Interviewer: The target is a PTS EIIA type-4 domain-containing protein from bacterial candidate phyla.

Its sequence is: MIYGIFTGHSNFALNAVESVEKIIGVQDNYSIVSNKELSSEDIFKTFQDILTENVKELHVFIFIDFYGSSISLPSMRIKQMYDSKVTLVFGYNMPMLLDFFIHRDKKNPLELQSKLIEVGRMGIR

The starting nanobody, numbered sequentially along its chain, is: QLQLVESGGGLVQAGGSMRLSCAASRNIYHFYRGWHRQAPGKQRELVAKIIVSRTDYADSVKGRFTISRDNTKNTVYLQMNSLKVEDTAVYYCAAWADSIEDAYWGQGTQVTVSS

Backbone model:
């Protein structure tokens, strides 16, 4: 199962996913994380808790609003710790999120990651 | 839209206790979660708020009310002890990232404290 963690400043992540759901219907197997007012350690613990609640059958895509945000360091720590179970995606947009929810059950993580990056870039003209 | 669903309100005698619950329709992390109340003829006021483990309370409820959260249920609670008639109000839960002006609100639940 491929799980999504959508991170961003303010309501960015929540609003982006809600917009996707208005287009393709209500989705499961994701969490929203706002990164305001929290330490790197608080963010790391949250990612660890989400991962440990669904340990054995889970692959997690962590979407970060932009590279270099305060979430980047704890995301890299989680990637180092859980390596093969975590994929990081920096700088997401609506085409990318749509493709994620439509295709996450049909592709392995490497195929999905490559496709998301392609679709995200093609959505910018 | 994120929906907040409140439960637990009702009638209680002064000196009694009551627990309010607020479930969110999505797994949201690192948002402020809080309770506000509005008594008849008064403005809505903050009662309690929580982010992660940090809590803050209105002076009028300190030591009597406790806000807490259960991440596994995506639910926030307000435990109200030693209730007074002046605690009578409609209680609203809220979730916000930066500003209360952009908050998501529950429908409100009536708490009535009788003497």
């Amino acid at each position: 199962m491929i799980y999504g963690i959508f991170t961003g400043h303010s309501n960015f992540a929540l609003n982006a996913v809600e917009s996707v759901e208005k287009i393709i219907g209500v989705q499961d197997n994701y969490s929203i994380v706002s990164n305001k007012e929290l330490s790197s350690e608080d963010i790391f613990k949250t990612f660890q808790d989400i991962l440990t609640e669904n340990v054995k059958e889970l692959h997690v895509f962590i979407f970060i609003d932009f590279y270099g945000s305060s979430i980047s360091l704890p995301s890299m720590r989680i990637k180092q710790m859980y390596d093969s179970k975590v994929t990081l995606v920096f700088g997401y947009n609506m085409p990318m999120l749509l493709d994620f929810f439509i295709h996450r059950d049909k592709k392995n993580p490497l195929e999905l990651q490559s496709k998301l990056i392609e679709v995200g870039r093609m959505g910018i003209r | 839209q994120l929906q907040l669903v409140e439960s637990g309100g009702g009638l209680v005698q002064a000196g009694g206790s009551m627990r309010l619950s607020c479930a969110a329709s999505r797994n949201i992390y690192h948002f402020y979660r809080g309770w506000h109340r509005q008594a008849p003829g008064k403005q809505r006021e903050l009662v309690a708020k929580i982010i992660v483990s940090r809590t803050d309370y209105a002076d009028s409820v300190k030591g009597r009310f406790t806000i807490s959260r259960d991440n596994t249920k995506n639910t926030v609670y307000l435990q109200m002890n030693s209730l007074k008639v002046e605690d009578t109000a409609v209680y609203y839960c809220a979730a916000w990232a930066d500003s209360i002006e952009d908050a998501y609100w529950g429908q409100g639940t009536q708490v009535t404290v009788s003497s």

Designer: The structures and the effect of each substitution are inferred by computation, not measured.

Interviewer: The first mutant changes binder Tyr29 to Val, Phe31 to Tyr and Asp98 to Pro. On the target, Tyr29 lies against Ser31, Val33, Thr46 and Ile50, Phe31 meets Leu14, Ile32 and Ser34, and Asp98 engages Ser10 and Lys36. Could this weaken the interaction?

Designer: Yes, it likely weakens it greatly, and no reliable pose emerges. With three simultaneous substitutions, the cause is unclear. The starting design remains our reference.

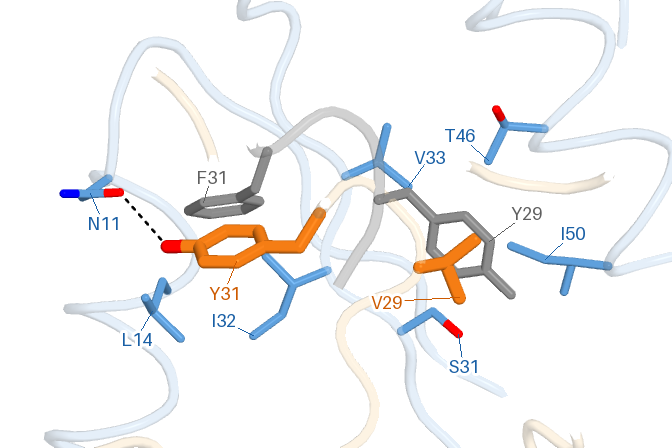
Binder Tyr29 to Val and Phe31 to Tyr near target Leu14, Val33 and Ile50, with old side chains gray, new ones orange and target residues blue. Here and below, any dashes link polar atoms that lie close in one sampled model; the description keeps to bonds found in a majority of the models.

Interviewer: Binder Arg26 forms a salt bridge with target Glu21, Ile28 grazes target Ile32, and Asp98 hydrogen-bonds to target Ser10. Would Arg26 to Ser, Ile28 to Phe and Asp98 to Thr together help or hurt?

Designer: Hurt badly, in the prediction, which cannot place the binder with confidence. Removing two charged partners of the target may contribute, though neither substitution is isolated.

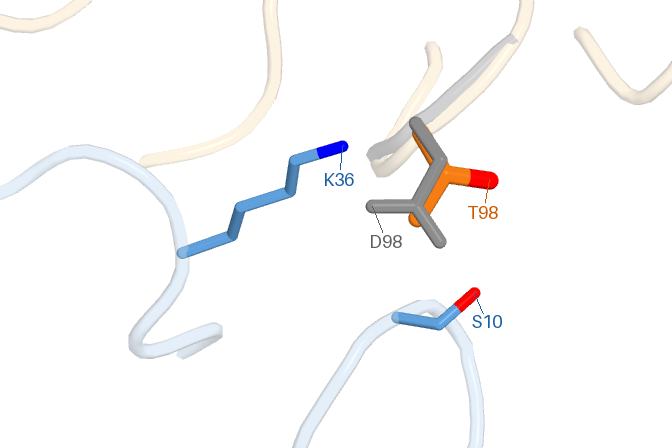
Binder Asp98 to Thr, overlaid on the reference pose, beside target Ser10 and Lys36.

Interviewer: Suppose binder Phe31 to Leu replaces the ring resting on target Leu14, Ile32 and Ser34. Would this be a poorer binder?

Designer: Yes, predictably so only in the sense of computation: it comes out far poorer, with no dependable pose. Leucine is still hydrophobic, so the site probably needs an aromatic ring's reach or flat face.

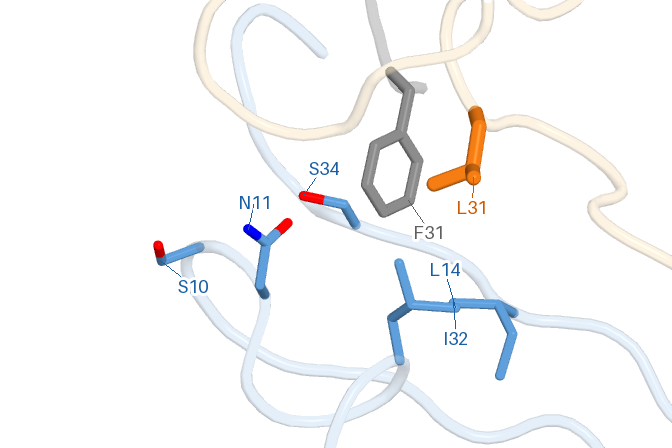
Binder Phe31 to Leu among target Leu14, Ile32 and Ser34.

Interviewer: Binder Tyr32 has no consistent contact with the target. Could Tyr32 to Phe weaken the interaction?

Designer: Yes, it likely does. The new ring lies against target Glu37. A hydroxyl may suit that acidic neighbor better, but the contacts do not clearly explain the loss.

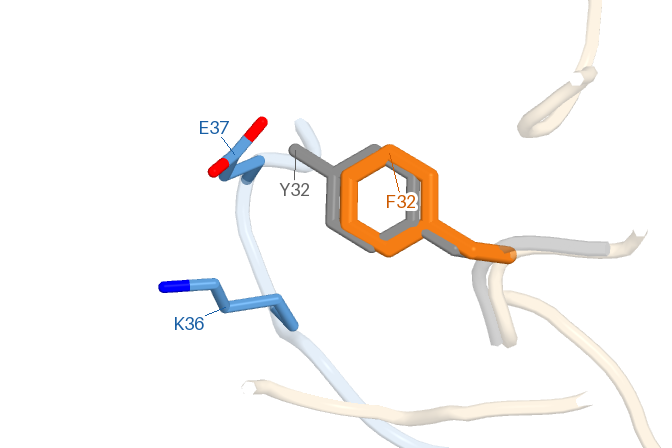
Binder Tyr32 to Phe beside target Lys36 and Glu37.

Interviewer: Binder Tyr29 covers the target patch around Val33, Ser53 has no regular partner, and Ala97 touches target Ser10. Would combining Tyr29 to Val, Ser53 to Gly and Ala97 to Asp help or hurt?

Designer: It is expected to hurt severely, and the binder's position becomes uncertain. Val29 also appears in the first mutant, which makes it a suspect without proving anything.

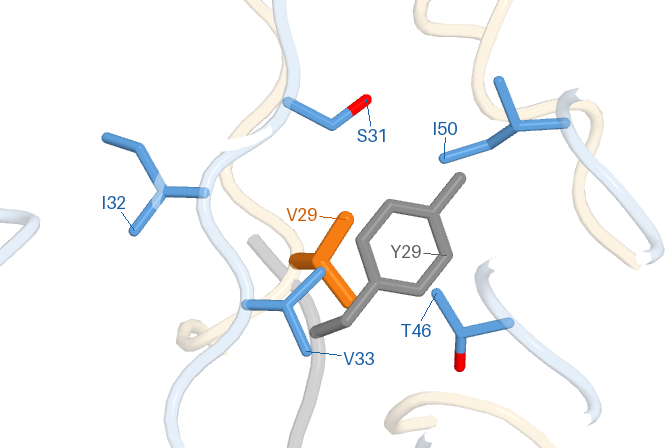
Binder Tyr29 to Val near target Ser31, Val33, Thr46 and Ile50.

Interviewer: Suppose binder Phe31 to Tyr comes alone, at the ring touching target Leu14, Ile32 and Ser34. Would the binder be poorer?

Designer: No, it is predicted to be better. The ring keeps target Leu14 and Ser34, gives up Ile32 and gains a hydrogen bond to Asn11. The hydroxyl probably adds a polar anchor while preserving aromatic packing. This mutant becomes the reference.

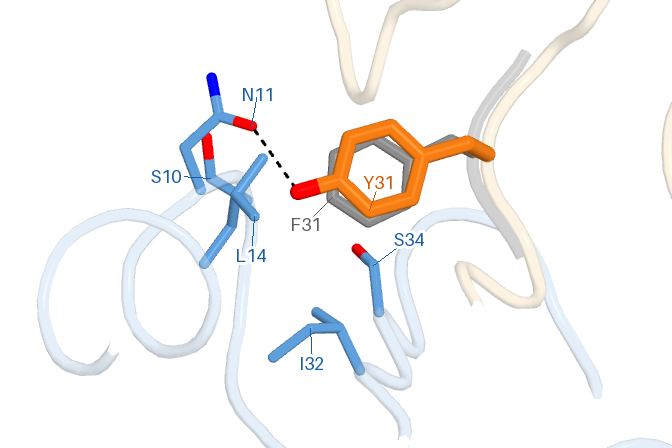
Binder Phe31 to Tyr among target Asn11, Leu14, Ile32 and Ser34.

Interviewer: Binder Tyr29 and His30 both touch target Val33 and Thr46, with His30 hydrogen-bonding to Thr46 and the target's Ser34 backbone. Binder Ala97 meets target Ser10. Could Tyr29 to Phe, His30 to Thr and Ala97 to Gln weaken the interaction?

Designer: Yes, a large loss is predicted. There is no trustworthy pose to inspect, and the three effects cannot be separated.

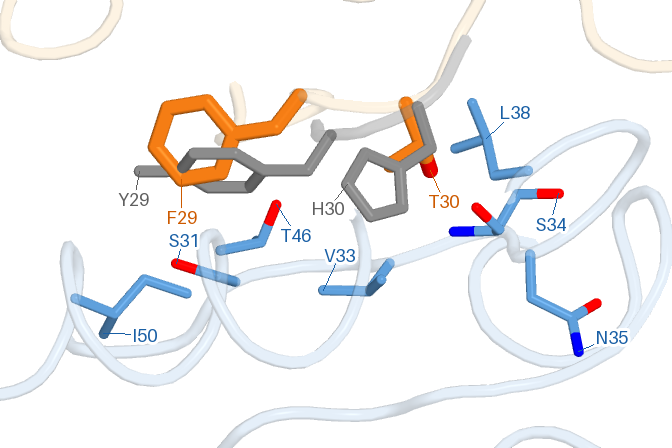
Binder His30 to Thr and Tyr29 to Phe, overlaid on the reference pose, near target Val33, Leu38 and Thr46.

Interviewer: Binder Tyr29 spans target Ser31, Val33, Thr46 and Ile50, while its backbone pairs with target Ile32 and Ser34. Would Tyr29 to Val alone help or hurt?

Designer: Hurt greatly, by the prediction, leaving no convincing arrangement. Valine is probably too short to bridge the target's strand and helix as tyrosine does.

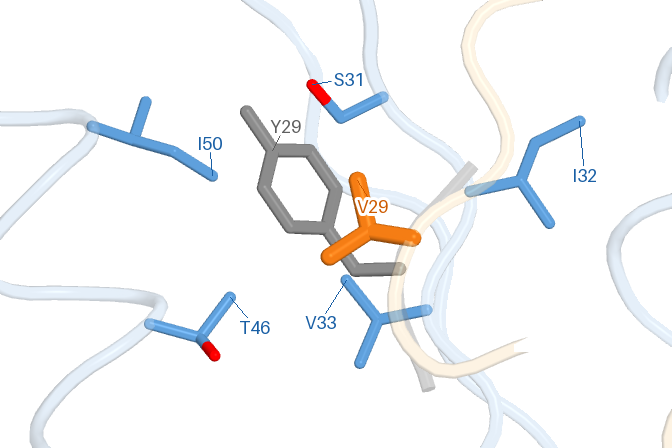
Binder Tyr29 to Val beside target Ser31, Val33, Thr46 and Ile50.

Interviewer: Suppose the binder carries Tyr29 to Ile at that same patch, Tyr32 to Phe where there is no stable contact, and Asp98 to Gly at the bond to target Ser10. Would it be poorer?

Designer: Yes, far poorer as modelled, with its placement unresolved. Isoleucine may share valine's shortcoming, and Phe32 is unfavorable alone, but each substitution's share is unknown.

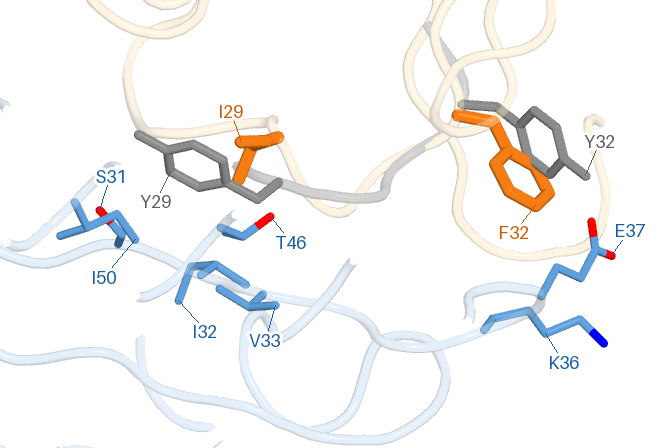
Binder Tyr29 to Ile and Tyr32 to Phe, overlaid on the reference pose, near target Val33, Glu37 and Ile50.

Interviewer: Binder Asn27 touches target Ser31 and pairs backbones with Ile32. Binder Ile51 and Tyr104 rest on target Leu38 and Leu14, respectively. Could Asn27 to Gln, Ile51 to Tyr and Tyr104 to Thr weaken the interaction?

Designer: Yes, likely by a lot. All three binding loops change at once, and without a credible pose I cannot say which matters.

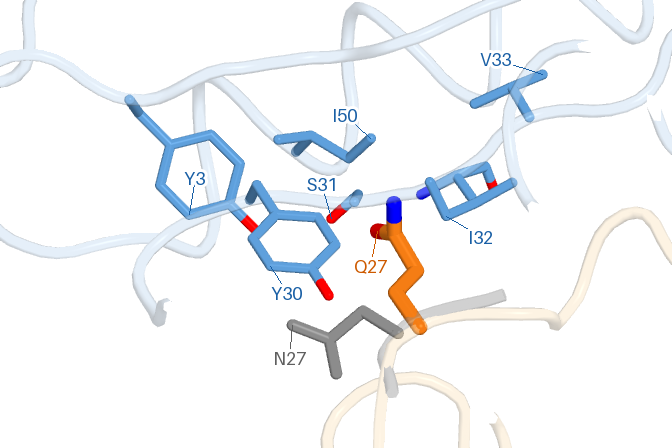
Binder Asn27 to Gln, overlaid on the reference pose, near target Tyr3, Ser31 and Ile32.

Interviewer: Would binder Tyr29 to Trp, at the ring covering target Val33, Thr46 and Ile50, help or hurt?

Designer: It is predicted to hurt sharply, and no clear binding mode remains. Being aromatic seems insufficient here, since the larger ring may not fit while the backbone stays paired with the target strand.

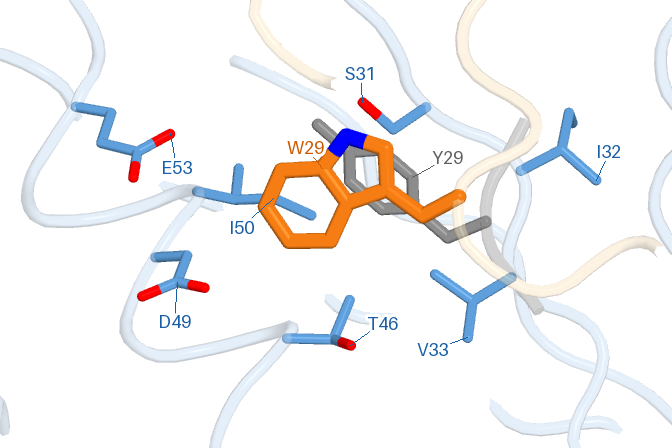
Binder Tyr29 to Trp, overlaid on the reference pose, near target Val33, Thr46 and Ile50.

Interviewer: Binder Asp98 touches and hydrogen-bonds to target Ser10. Suppose Asp98 to Asn is present. Would the binder be poorer?

Designer: Yes, the prediction is much poorer, with no reliable pose. Asparagine has a similar size and can still hydrogen-bond, so the negative charge probably matters. Target Lys36 may be why, although the salt bridge seen in the starting design is not evident in this reference.

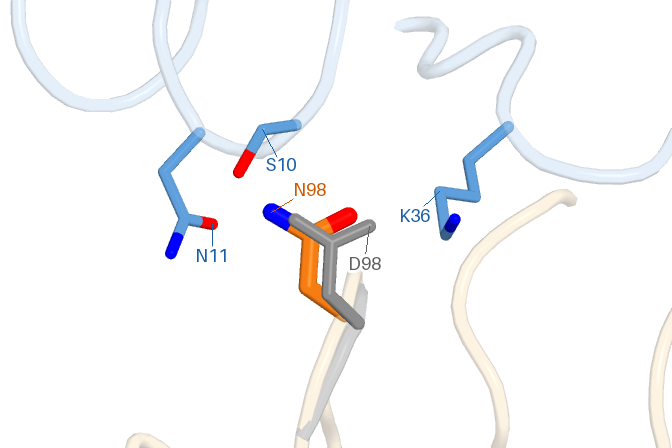
Binder Asp98 to Asn, overlaid on the reference pose, beside target Ser10, Asn11 and Lys36.

Interviewer: Binder Arg26 pairs with target Glu21, and both leans on and hydrogen-bonds to target Tyr30. Could Arg26 to Lys weaken the interaction?

Designer: Unlikely; it is predicted to strengthen it. Lysine retains the salt bridge and hydrogen bond, and now lies against target Leu14 and Glu18. Its slimmer tip may let it settle closer to that helix. Lys26 joins Tyr31 in the reference.

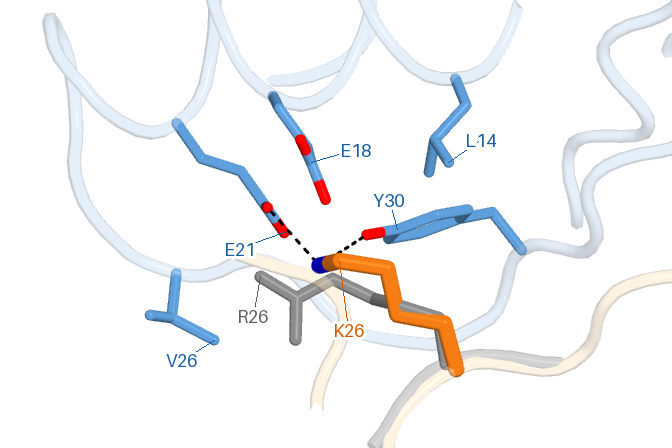
Binder Arg26 to Lys among target Leu14, Glu18, Glu21 and Tyr30.

Interviewer: Binder Ala97 sits against target Ser10, and its backbone hydrogen-bonds to target Lys36. Would Ala97 to Val help or hurt?

Designer: Hurt, by a wide computed margin. The pose shifts, and valine meets target Leu14, Ile32 and Ser34. Some contacts appear elsewhere, but binder Leu2 loses target Leu14 and Glu18, and binder Lys26 also leaves Leu14. The added bulk probably pushes the binder out of its seat.

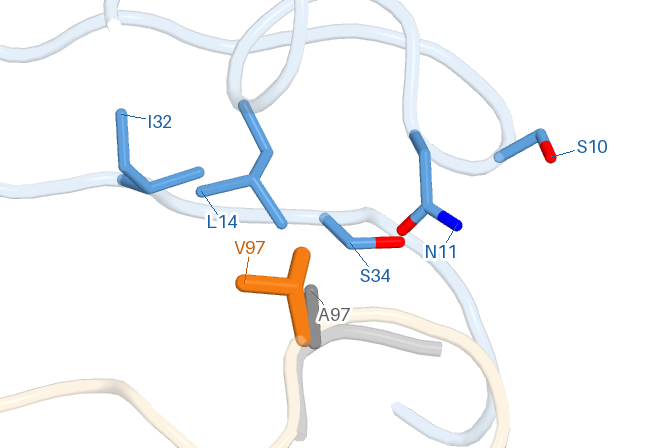
Binder Ala97 to Val, with the old binder overlaid on the new pose, near target Ser10, Leu14, Ile32 and Ser34.

Interviewer: Binder His30 contacts target Val33, Ser34, Leu38, Ile43 and Thr46. Binder Ser53 has no lasting contact, and Tyr104 rests on target Leu14. Suppose His30 to Gly, Ser53 to Asp and Tyr104 to Ile come together. Would the binder be poorer?

Designer: No, it is expected to be better, and all three enter the reference. Gly30 only brushes target Ser34 and Leu38, Ile104 grazes target Leu14, and Asp53 has no steady partner. However, binder Asn27 gains hydrogen bonds to target Tyr3 and the Tyr30 backbone, and binder Tyr32 now meets target Glu37. The loop may settle more comfortably, but no single substitution can take the credit.

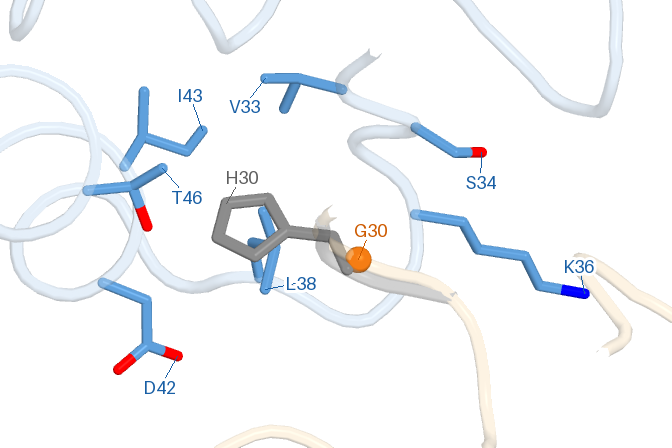
Binder His30 to Gly near target Val33, Ser34, Leu38 and Thr46.

Interviewer: In this reference, binder Tyr29 still covers target Ser31, Val33, Thr46 and Ile50. With glycine next door, could Tyr29 to Trp weaken the interaction?

Designer: Yes, the predicted loss is again large. The binder shifts, tryptophan lies against target Asp49, Ile50 and Glu53, and its backbone pairing with the strand is gone. New hydrogen bonds form elsewhere, but binder Leu2 and Lys26 lose target Leu14. The ring still seems too large for the original site.

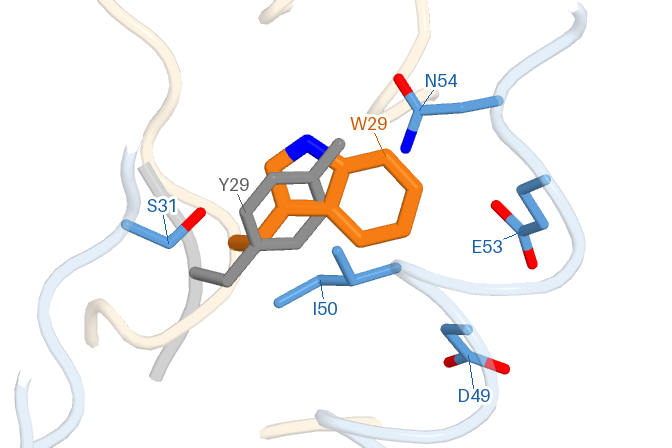
Binder Tyr29 to Trp, with the old binder overlaid on the new pose, near target Asp49, Ile50 and Glu53.

Interviewer: Which design comes out best overall?

Designer: The one carrying Arg26 to Lys, His30 to Gly, Phe31 to Tyr, Ser53 to Asp and Tyr104 to Ile. It is predicted to be far better than the start, with a confidently modelled interface.

Its sequence is: QLQLVESGGGLVQAGGSMRLSCAASKNIYGYYRGWHRQAPGKQRELVAKIIVDRTDYADSVKGRFTISRDNTKNTVYLQMNSLKVEDTAVYYCAAWADSIEDAIWGQGTQVTVSS

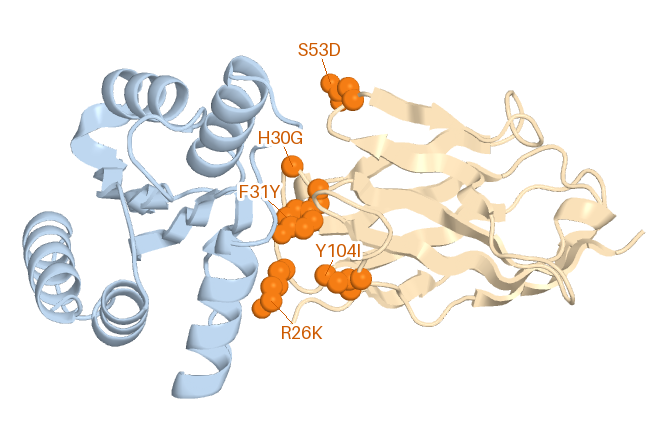
The whole final complex, with the target pale blue, the binder pale orange and side chains that differ from the start as orange spheres.

Interviewer: What does this target want from a binder?

Designer: The predictions favor a first binding loop, CDR1, that pairs with the target strand at Ile32 and Ser34 through the backbones of binder Asn27 and Tyr29. They favor tyrosine at 29 to span strand and helix, tyrosine at 31 to reach target Asn11, and tyrosine at 32 beside target Glu37. Lysine at 26 suits the helix bearing target Glu21, where binder Leu2 also rests.

In the third loop, they favor a small alanine at 97 and a negatively charged aspartate at 98, near target Ser10 and Lys36. Binder Gly30, Asp53 and Ile104 are supported only as a set. The substitutions they argue against individually are valine or tryptophan at 29, leucine at 31, phenylalanine at 32, valine at 97 and asparagine at 98.